Target, a DUF4156 domain-containing protein from a Burkholderiaceae bacterium: MKKPTKLLLGLMCATPLVASAVTHYTVAHTRIHGQDVIIFPVSGKMKAVPSSDKEALVRGLTRCANSAGLSGRAVIAWPNHNGTVGAYGPKKVIPHFETINMNWVTQRVNKKLACD

Starting binder, a 124-residue nanobody (VHH): QVQLQESGGGLVQAGESLRLSCAASGGIFIISVMGWFRQAPGKEREFVASINLDNGNTYAMDFVKGRFTISRDNSKNTLYLQMNSLKPEDTAVYYCAASNLYDLKRNAEWVAYWGQGTQVTVSS

Here is the predicted structure of the unmutated complex.
Amino acid sequence: MKKPTKLLLGLMCATPLVASAVTHYTVAHTRIHGQDVIIFPVSGKMKAVPSSDKEALVRGLTRCANSAGLSGRAVIAWPNHNGTVGAYGPKKVIPHFETINMNWVTQRVNKKLACD
Amino acid sequence: QVQLQESGGGLVQAGESLRLSCAASGGIFIISVMGWFRQAPGKEREFVASINLDNGNTYAMDFVKGRFTISRDNSKNTLYLQMNSLKPEDTAVYYCAASNLYDLKRNAEWVAYWGQGTQVTVSS
Repeated sequence: MKKPTKLLLGLMCATPLVASAVTHYTVAHTRIHGQDVIIFPVSGKMKAVPSSDKEALVRGLTRCANSAGLSGRAVIAWPNHNGTVGAYGPKKVIPHFETINMNWVTQRVNKKLACD
Repeated sequence: QVQLQESGGGLVQAGESLRLSCAASGGIFIISVMGWFRQAPGKEREFVASINLDNGNTYAMDFVKGRFTISRDNSKNTLYLQMNSLKPEDTAVYYCAASNLYDLKRNAEWVAYWGQGTQVTVSS
């Protein structure tokens, strides 16, 4: 039986940790071409994900970041096999990602987020 | 949700080997690097080795190079640390770590996920 430290049995058993499917990210909150962005490094497997699913993810990540007080819009970024960077997010900032490698992003990580 | 579970720790004699395992669940589109840290009594947690999950490249610190080998089973999403020629100074709690980044060495404070740790004790 799961008991809370504070002795309310029903509360401890009724708190479904599994229902809070939280994903933790280390992100770079920065500015590109005058626009605040939250860059979410993700697996290279993201490349094969349909654009509609990437868009839904980026919208959710933007809401998550903004709720945590980070201004701007989310960009997901992943390494391509040839060392270039794939990215999905606001059109204005995407050309920047064509000029960098993932080390550029890693060097700018500065926040942790928990998103559902 | 990403969960990390270590196993394989124990008590061994100097010169012997152990193999640590870390079972990872979830996060296949998010987690890009996994690795091992260790923490000896009274010391800060220190990076040991990592593997980039996208390209398979590995990195290990000089103090374990040639003795420890990091690897993984792609089909099982399981990380291994083969520890050979163990010394008393390798005694520590070993932690599996994962991140959406690809480098754990310089960004220990930015590790996104930690396991609970497994004790390795090497007696002289």

Residues are numbered sequentially along each chain, not by an antibody scheme. Every structure and binding effect described here is computed, and none has been measured.

The site centres on target strand residues T23 to T26 and P41, flanked by V42 to V49, where a loop runs into a helix, and by V109 to K112. In the starting binder, CDR1 and CDR2 meet the loop around target S43. CDR3 covers target H24 to T26 and lays W110 against the stretch ending at target K112.

The first variant carries I28V, at a CDR1 isoleucine that only grazes target S43 and K45. Its predicted affinity trails that of the starting design by a wide margin, so the start remains the current lead. Binder V28 rests against target K45, and no contact is seen to break. The smaller side chain may support CDR1 less well, but the contacts do not explain the loss.

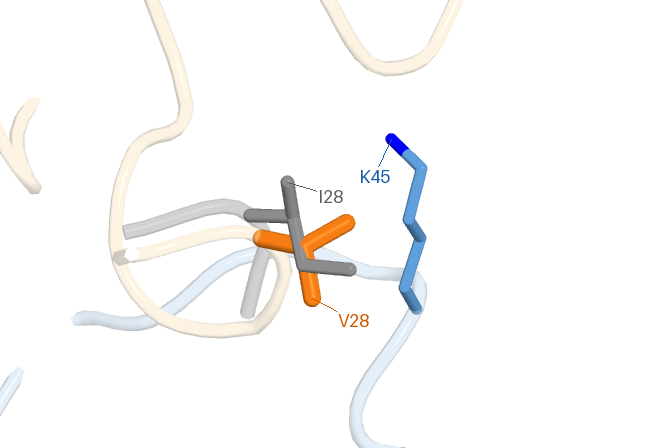
Binder I28V beside target K45, with the old side chain in gray, the new one in orange and target residues in blue. Here and below, any dashes link polar atoms that lie close in one sampled model; the text counts only contacts that most of the models share.

I30L, L101P and N107D come together. Binder I30 lies against target T23 and Y25, and L101 against target T26, P41 and V109, while N107 has no lasting contact. With these in place, the target is predicted to be engaged far worse than by the current lead. L30 keeps the same partners and D107 stays free, but P101 only skims target P41 and T106. Binder W110 and V111 lose backbone hydrogen bonds, and F29 leaves target V49. Proline may distort CDR3, though its effect is not isolated.

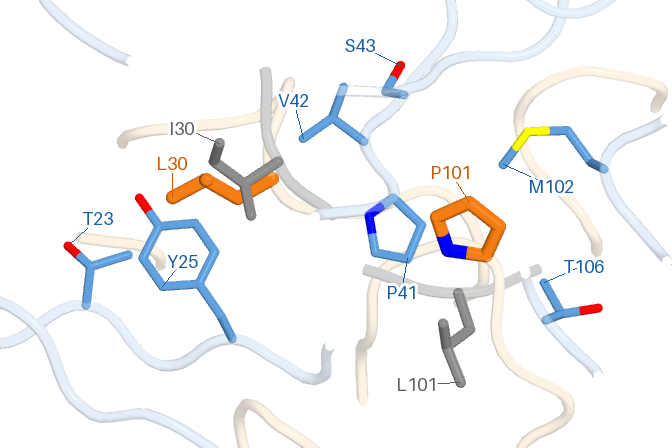
Binder I30L and L101P with target T23, Y25, P41, S43 and T106 among the residues drawn.

Another variant combines I31Y, D54Q and L101M. Binder I31 brushes target S43, D54 hydrogen-bonds to target S43 and the G44 backbone, and L101 sits on target T26, P41 and V109. For this binder, the set greatly hinders predicted binding. Y31 bonds to the target H24 backbone and M101 meets target T106 and V109, but Q54 makes neither of the aspartate's bonds. The backbone pairing with target S43 shifts from binder F29 to I30, and binder Y113 loses its bond to target H24. This suggests a displaced CDR1, with no single mutation clearly responsible.

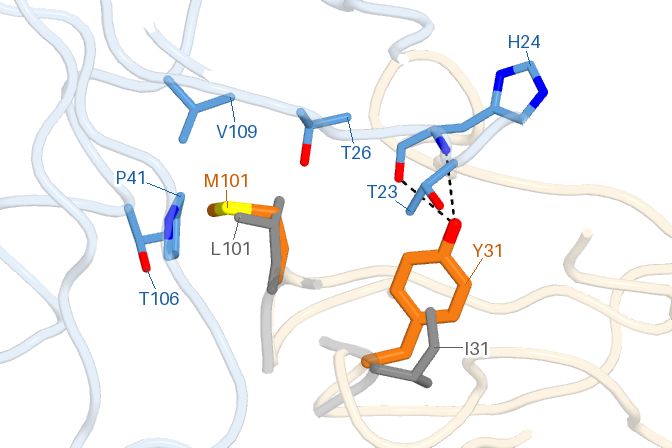
Binder L101M and I31Y with target T23, H24, T26, P41, T106 and V109.

S32A changes a CDR1 serine that hydrogen-bonds to the backbone of target V42 and S43. Modelled against the target, it gives a large loss in affinity. A32 hardly reaches target S43, and binder V111 loses its bond to target K112. Binder D54 gains a salt bridge to target K45, and Y102 a bond to target G44. These apparently cannot make up for the hydroxyl, which gave the target's backbone a polar partner.

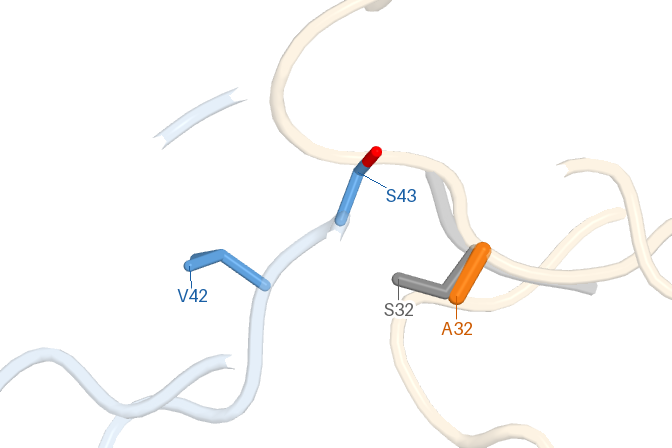
Binder S32A next to target V42 and S43.

D54Y replaces the CDR2 aspartate bonded to target S43 and G44. The predicted affinity about equals that of the current lead, and the mutation is not kept. Y54 spreads across target G44, P79, N80 and H81 and hydrogen-bonds to the histidine, while the backbone of binder I28 bonds to target S43. The broader contact probably offsets the lost aspartate bonds.

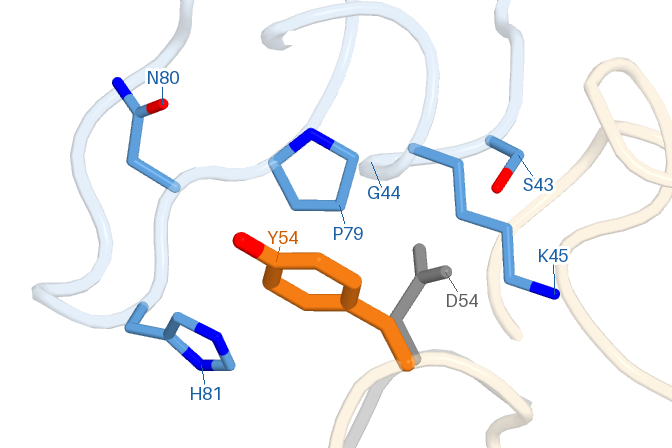
Binder D54Y with target S43, G44, K45, P79, N80 and H81.

I28T alters the isoleucine at the edge of target S43 and K45. With it in place, modelled engagement is far worse than for the current lead. T28 holds no stable contact, and binder F29 loses its backbone bond to target S43. Threonine, like valine, is smaller than isoleucine, so bulk here may help position the loop.

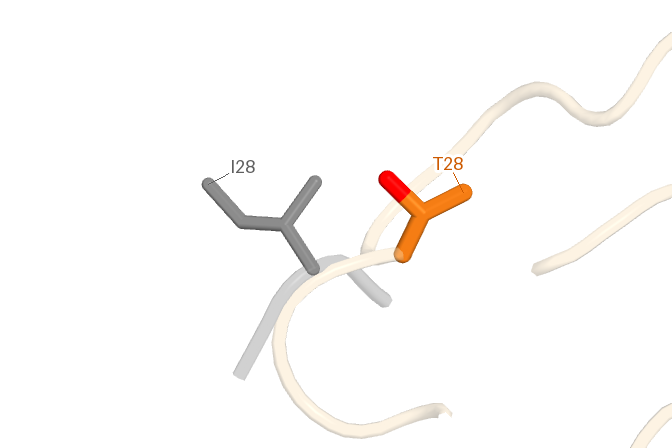
Binder I28T, with no target residue near enough to be drawn.

N100Y changes a CDR3 asparagine that lies on target Y25 and T26 and hydrogen-bonds to the backbone of target T26 and P41. The mutation is predicted to hinder binding severely. The variant cannot be placed reliably on the target, so its contacts are unknown. A small amide can bridge neighbouring stretches of backbone, and a tyrosine ring probably neither fits that space nor reproduces the bonds.

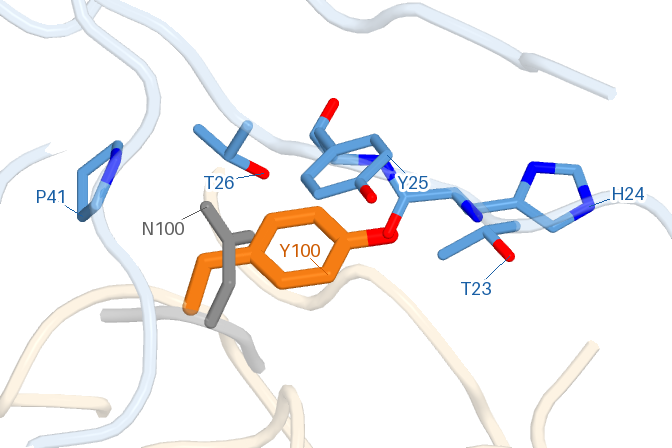
Binder N100Y laid onto the earlier design's pose, with target T23 to T26 and P41.

L101N, Y102P and L104R all fall in CDR3. Binder L101 contacts target T26, P41 and V109, Y102 contacts target P79 and M102, and L104 has no consistent partner. The computed result is a gain in affinity, and this variant becomes the current lead. N101 bonds to the backbone of target T106 and lies against T106 and V109. P102 also meets target T106, and R104 bonds to the target V109 backbone. Binder N100 gains a bond to target T26 as W110 loses one. The loop seems to profit from offering hydrogen bonds to the backbone at the end of this target helix, but the credit belongs to the three mutations jointly.

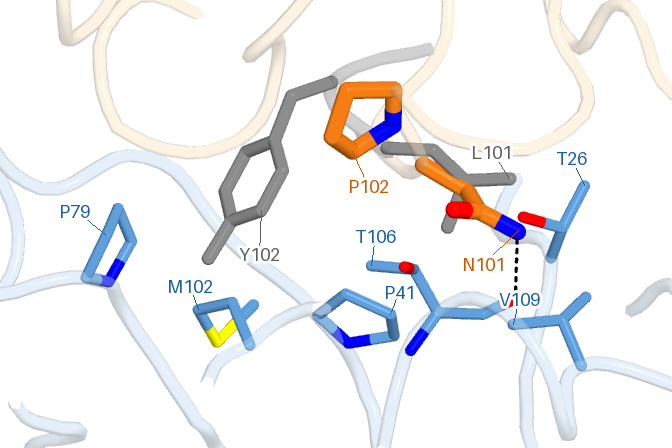
Binder L101N and Y102P with target T26, P41, P79, M102, T106 and V109.

On that lead, A112L enlarges a CDR3 alanine that touches only target H24. Its predicted affinity exceeds that of the current lead, and it is carried forward. L112 spans target H24, Y25 and T26. Binder D103 gains a bond to target T106, and N100 shifts its packing from target Y25 to T26. Leucine likely covers strand surface that a methyl group cannot reach.

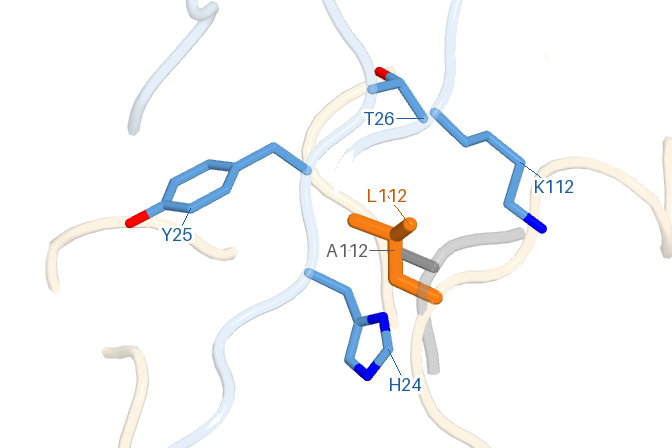
Binder A112L with target H24, Y25, T26 and K112.

I31N puts an amide in place of an isoleucine that lightly touches target S43. The target is then expected to be engaged far worse than by the current lead. N31 makes the same marginal contact, so the interface offers no explanation. Isoleucine may matter for the shape of CDR1 itself.

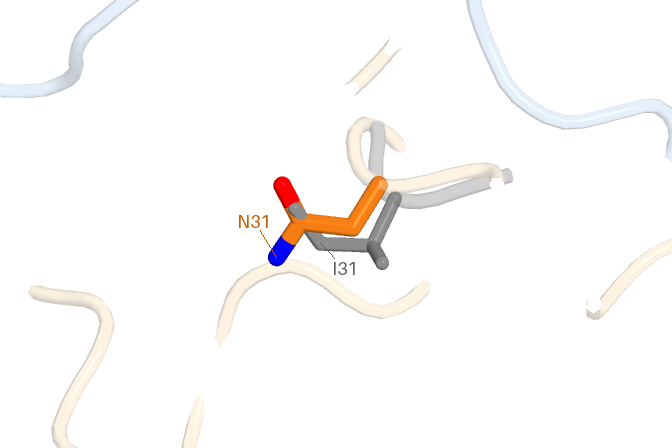
Binder I31N, with no target residue within drawing distance.

K105I replaces a CDR3 lysine with no persistent target contact. For this binder, it helps predicted binding and joins the current lead. I105 has no persistent contact either, although binder N100 regains its packing against target Y25. Any benefit is presumably indirect, perhaps through the conformation of CDR3.

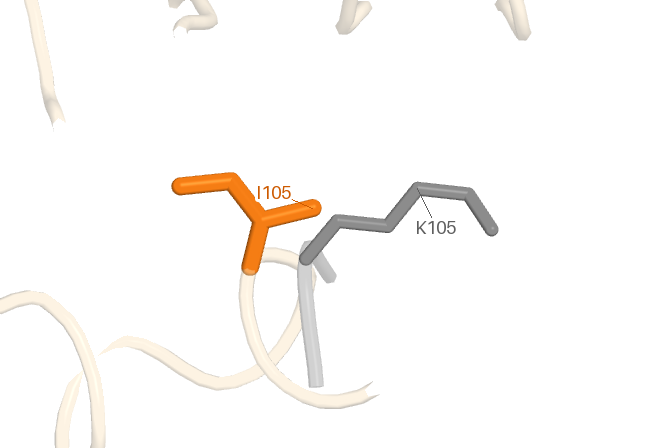
Binder K105I, with no target residue close enough to show.

I28T, D54L and L112Y are applied together. Binder I28 grazes target S43 and K45, D54 bonds to target S43 and G44 and touches P79, and L112 covers target H24 to T26. The calculation returns a large loss in affinity. No dependable bound arrangement emerges, so there are no new contacts to inspect. I28T was already costly alone in the starting design, which leaves the effects of the other two mutations unresolved.

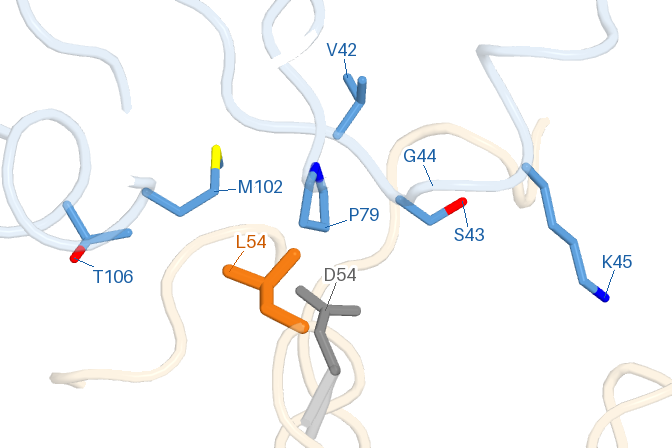
Binder D54L with target V42 to K45, P79, M102 and T106.

The next variant carries I30L, S32L and D103N. In the current lead, I30 rests on target Y25, S32 now only brushes target S43, and D103 touches and bonds to target T106. Predicted affinity falls far short of the lead's. L30 contacts target T23 and Y25, N103 retains the aspartate's contacts, and L32 presses against target P41, V42, S43 and P79. Binder D54 loses its hold on target S43, and N100 trades packing on target Y25 for P41. Leucine at 32 may crowd its neighbours, though the other mutations could contribute.

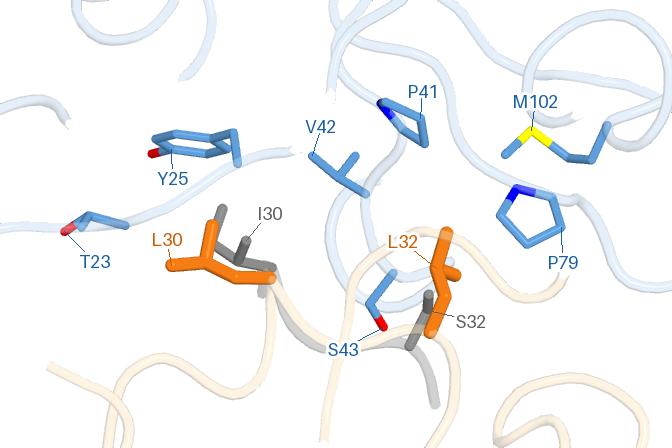
Binder I30L and S32L with target T23, Y25, P41 to S43, P79 and M102.

F29W enlarges a CDR1 residue that nestles against target K45, M46 and V49 and pairs its backbone with that of target S43. With tryptophan in place, the target is predicted to be engaged worse than by the current lead. W29 keeps the backbone bond and target M46, but exchanges target K45 and V49 for Y25, V42 and L57. The larger ring apparently needs a different seat, which suits it less well.

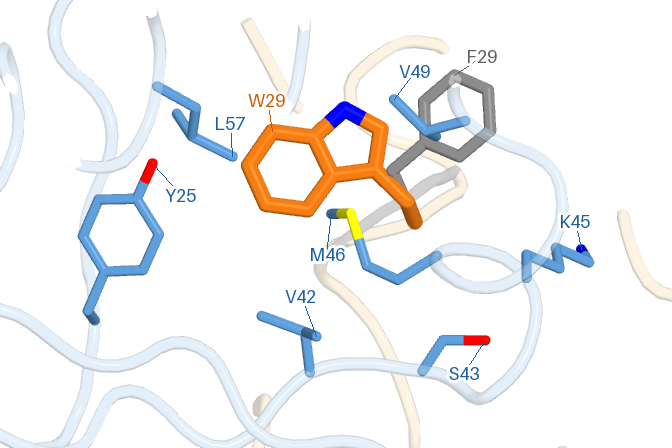
Binder F29W with target Y25, V42, S43, K45, M46, V49 and L57.

W110F shrinks the CDR3 ring lying across target T26 and V109 to K112. It strongly hinders modelled binding. F110 retains only target V109, while binder N101 and R104 stop packing against target T26 and V109, respectively. The full breadth of the indole is probably needed to span both target segments and support the nearby loop.

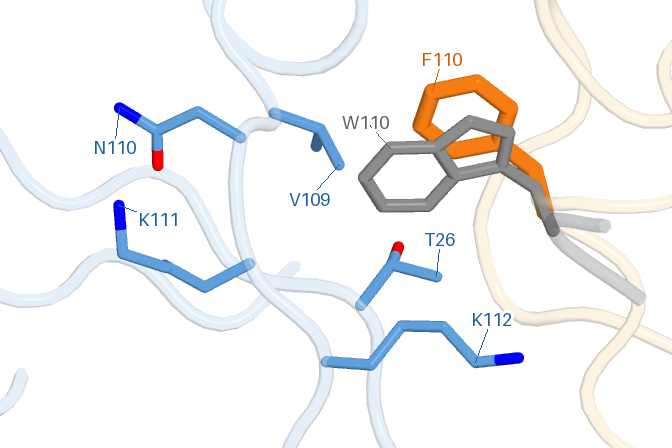
Binder W110F with target T26, V109, N110, K111 and K112.

I28L swaps the isoleucine bordering target S43 and K45 for its isomer. Computed affinity is essentially unchanged, and the current lead stays. L28 leans on target K45, as valine did, so that contact cannot account for their different outcomes. Although valine and threonine were tried in an earlier design, the series suggests that hydrophobic size matters here more than branching.

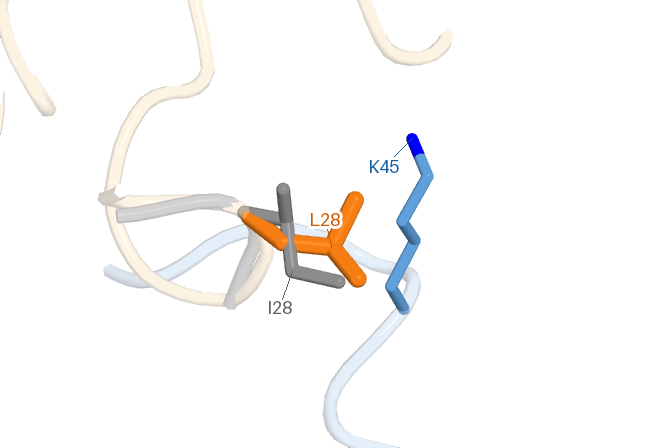
Binder I28L beside target K45.

The best design overall carries L101N, Y102P, L104R, K105I and A112L, all in CDR3, and is predicted to bind far better than the start, with a confidently modelled interface.

Its sequence: QVQLQESGGGLVQAGESLRLSCAASGGIFIISVMGWFRQAPGKEREFVASINLDNGNTYAMDFVKGRFTISRDNSKNTLYLQMNSLKPEDTAVYYCAASNNPDRIRNAEWVLYWGQGTQVTVSS

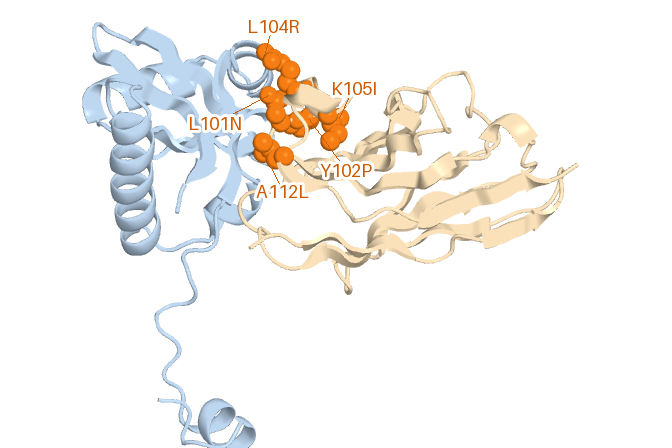
The whole final complex, with the target in pale blue, the binder in pale orange and side chains that differ from the start as orange spheres.

The predictions favor a binder whose CDR3 holds the strand around target T26. That calls for a compact amide at binder 100 to bond to backbone, a broad tryptophan at 110 reaching target V109 to K112, and leucine rather than alanine at 112. They also favor binder N101, P102 and R104 as a set against target T106 and V109, and isoleucine over lysine at binder 105. Binder D103, E109 and Y113 add hydrogen bonds, though none was varied alone.

Around target S43, the predictions favor keeping the starting chemistry: phenylalanine at binder 29, serine at 32, and aspartate at 54, where tyrosine does about as well in the starting design. Binder 28 prefers isoleucine or leucine and 31 prefers isoleucine, despite their slight contact with the target. The changes they argue against are a smaller residue at binder 28, a polar one at 31, loss of the hydroxyl at 32, a larger ring at 29, a bulky aromatic at 100 and a smaller ring at 110.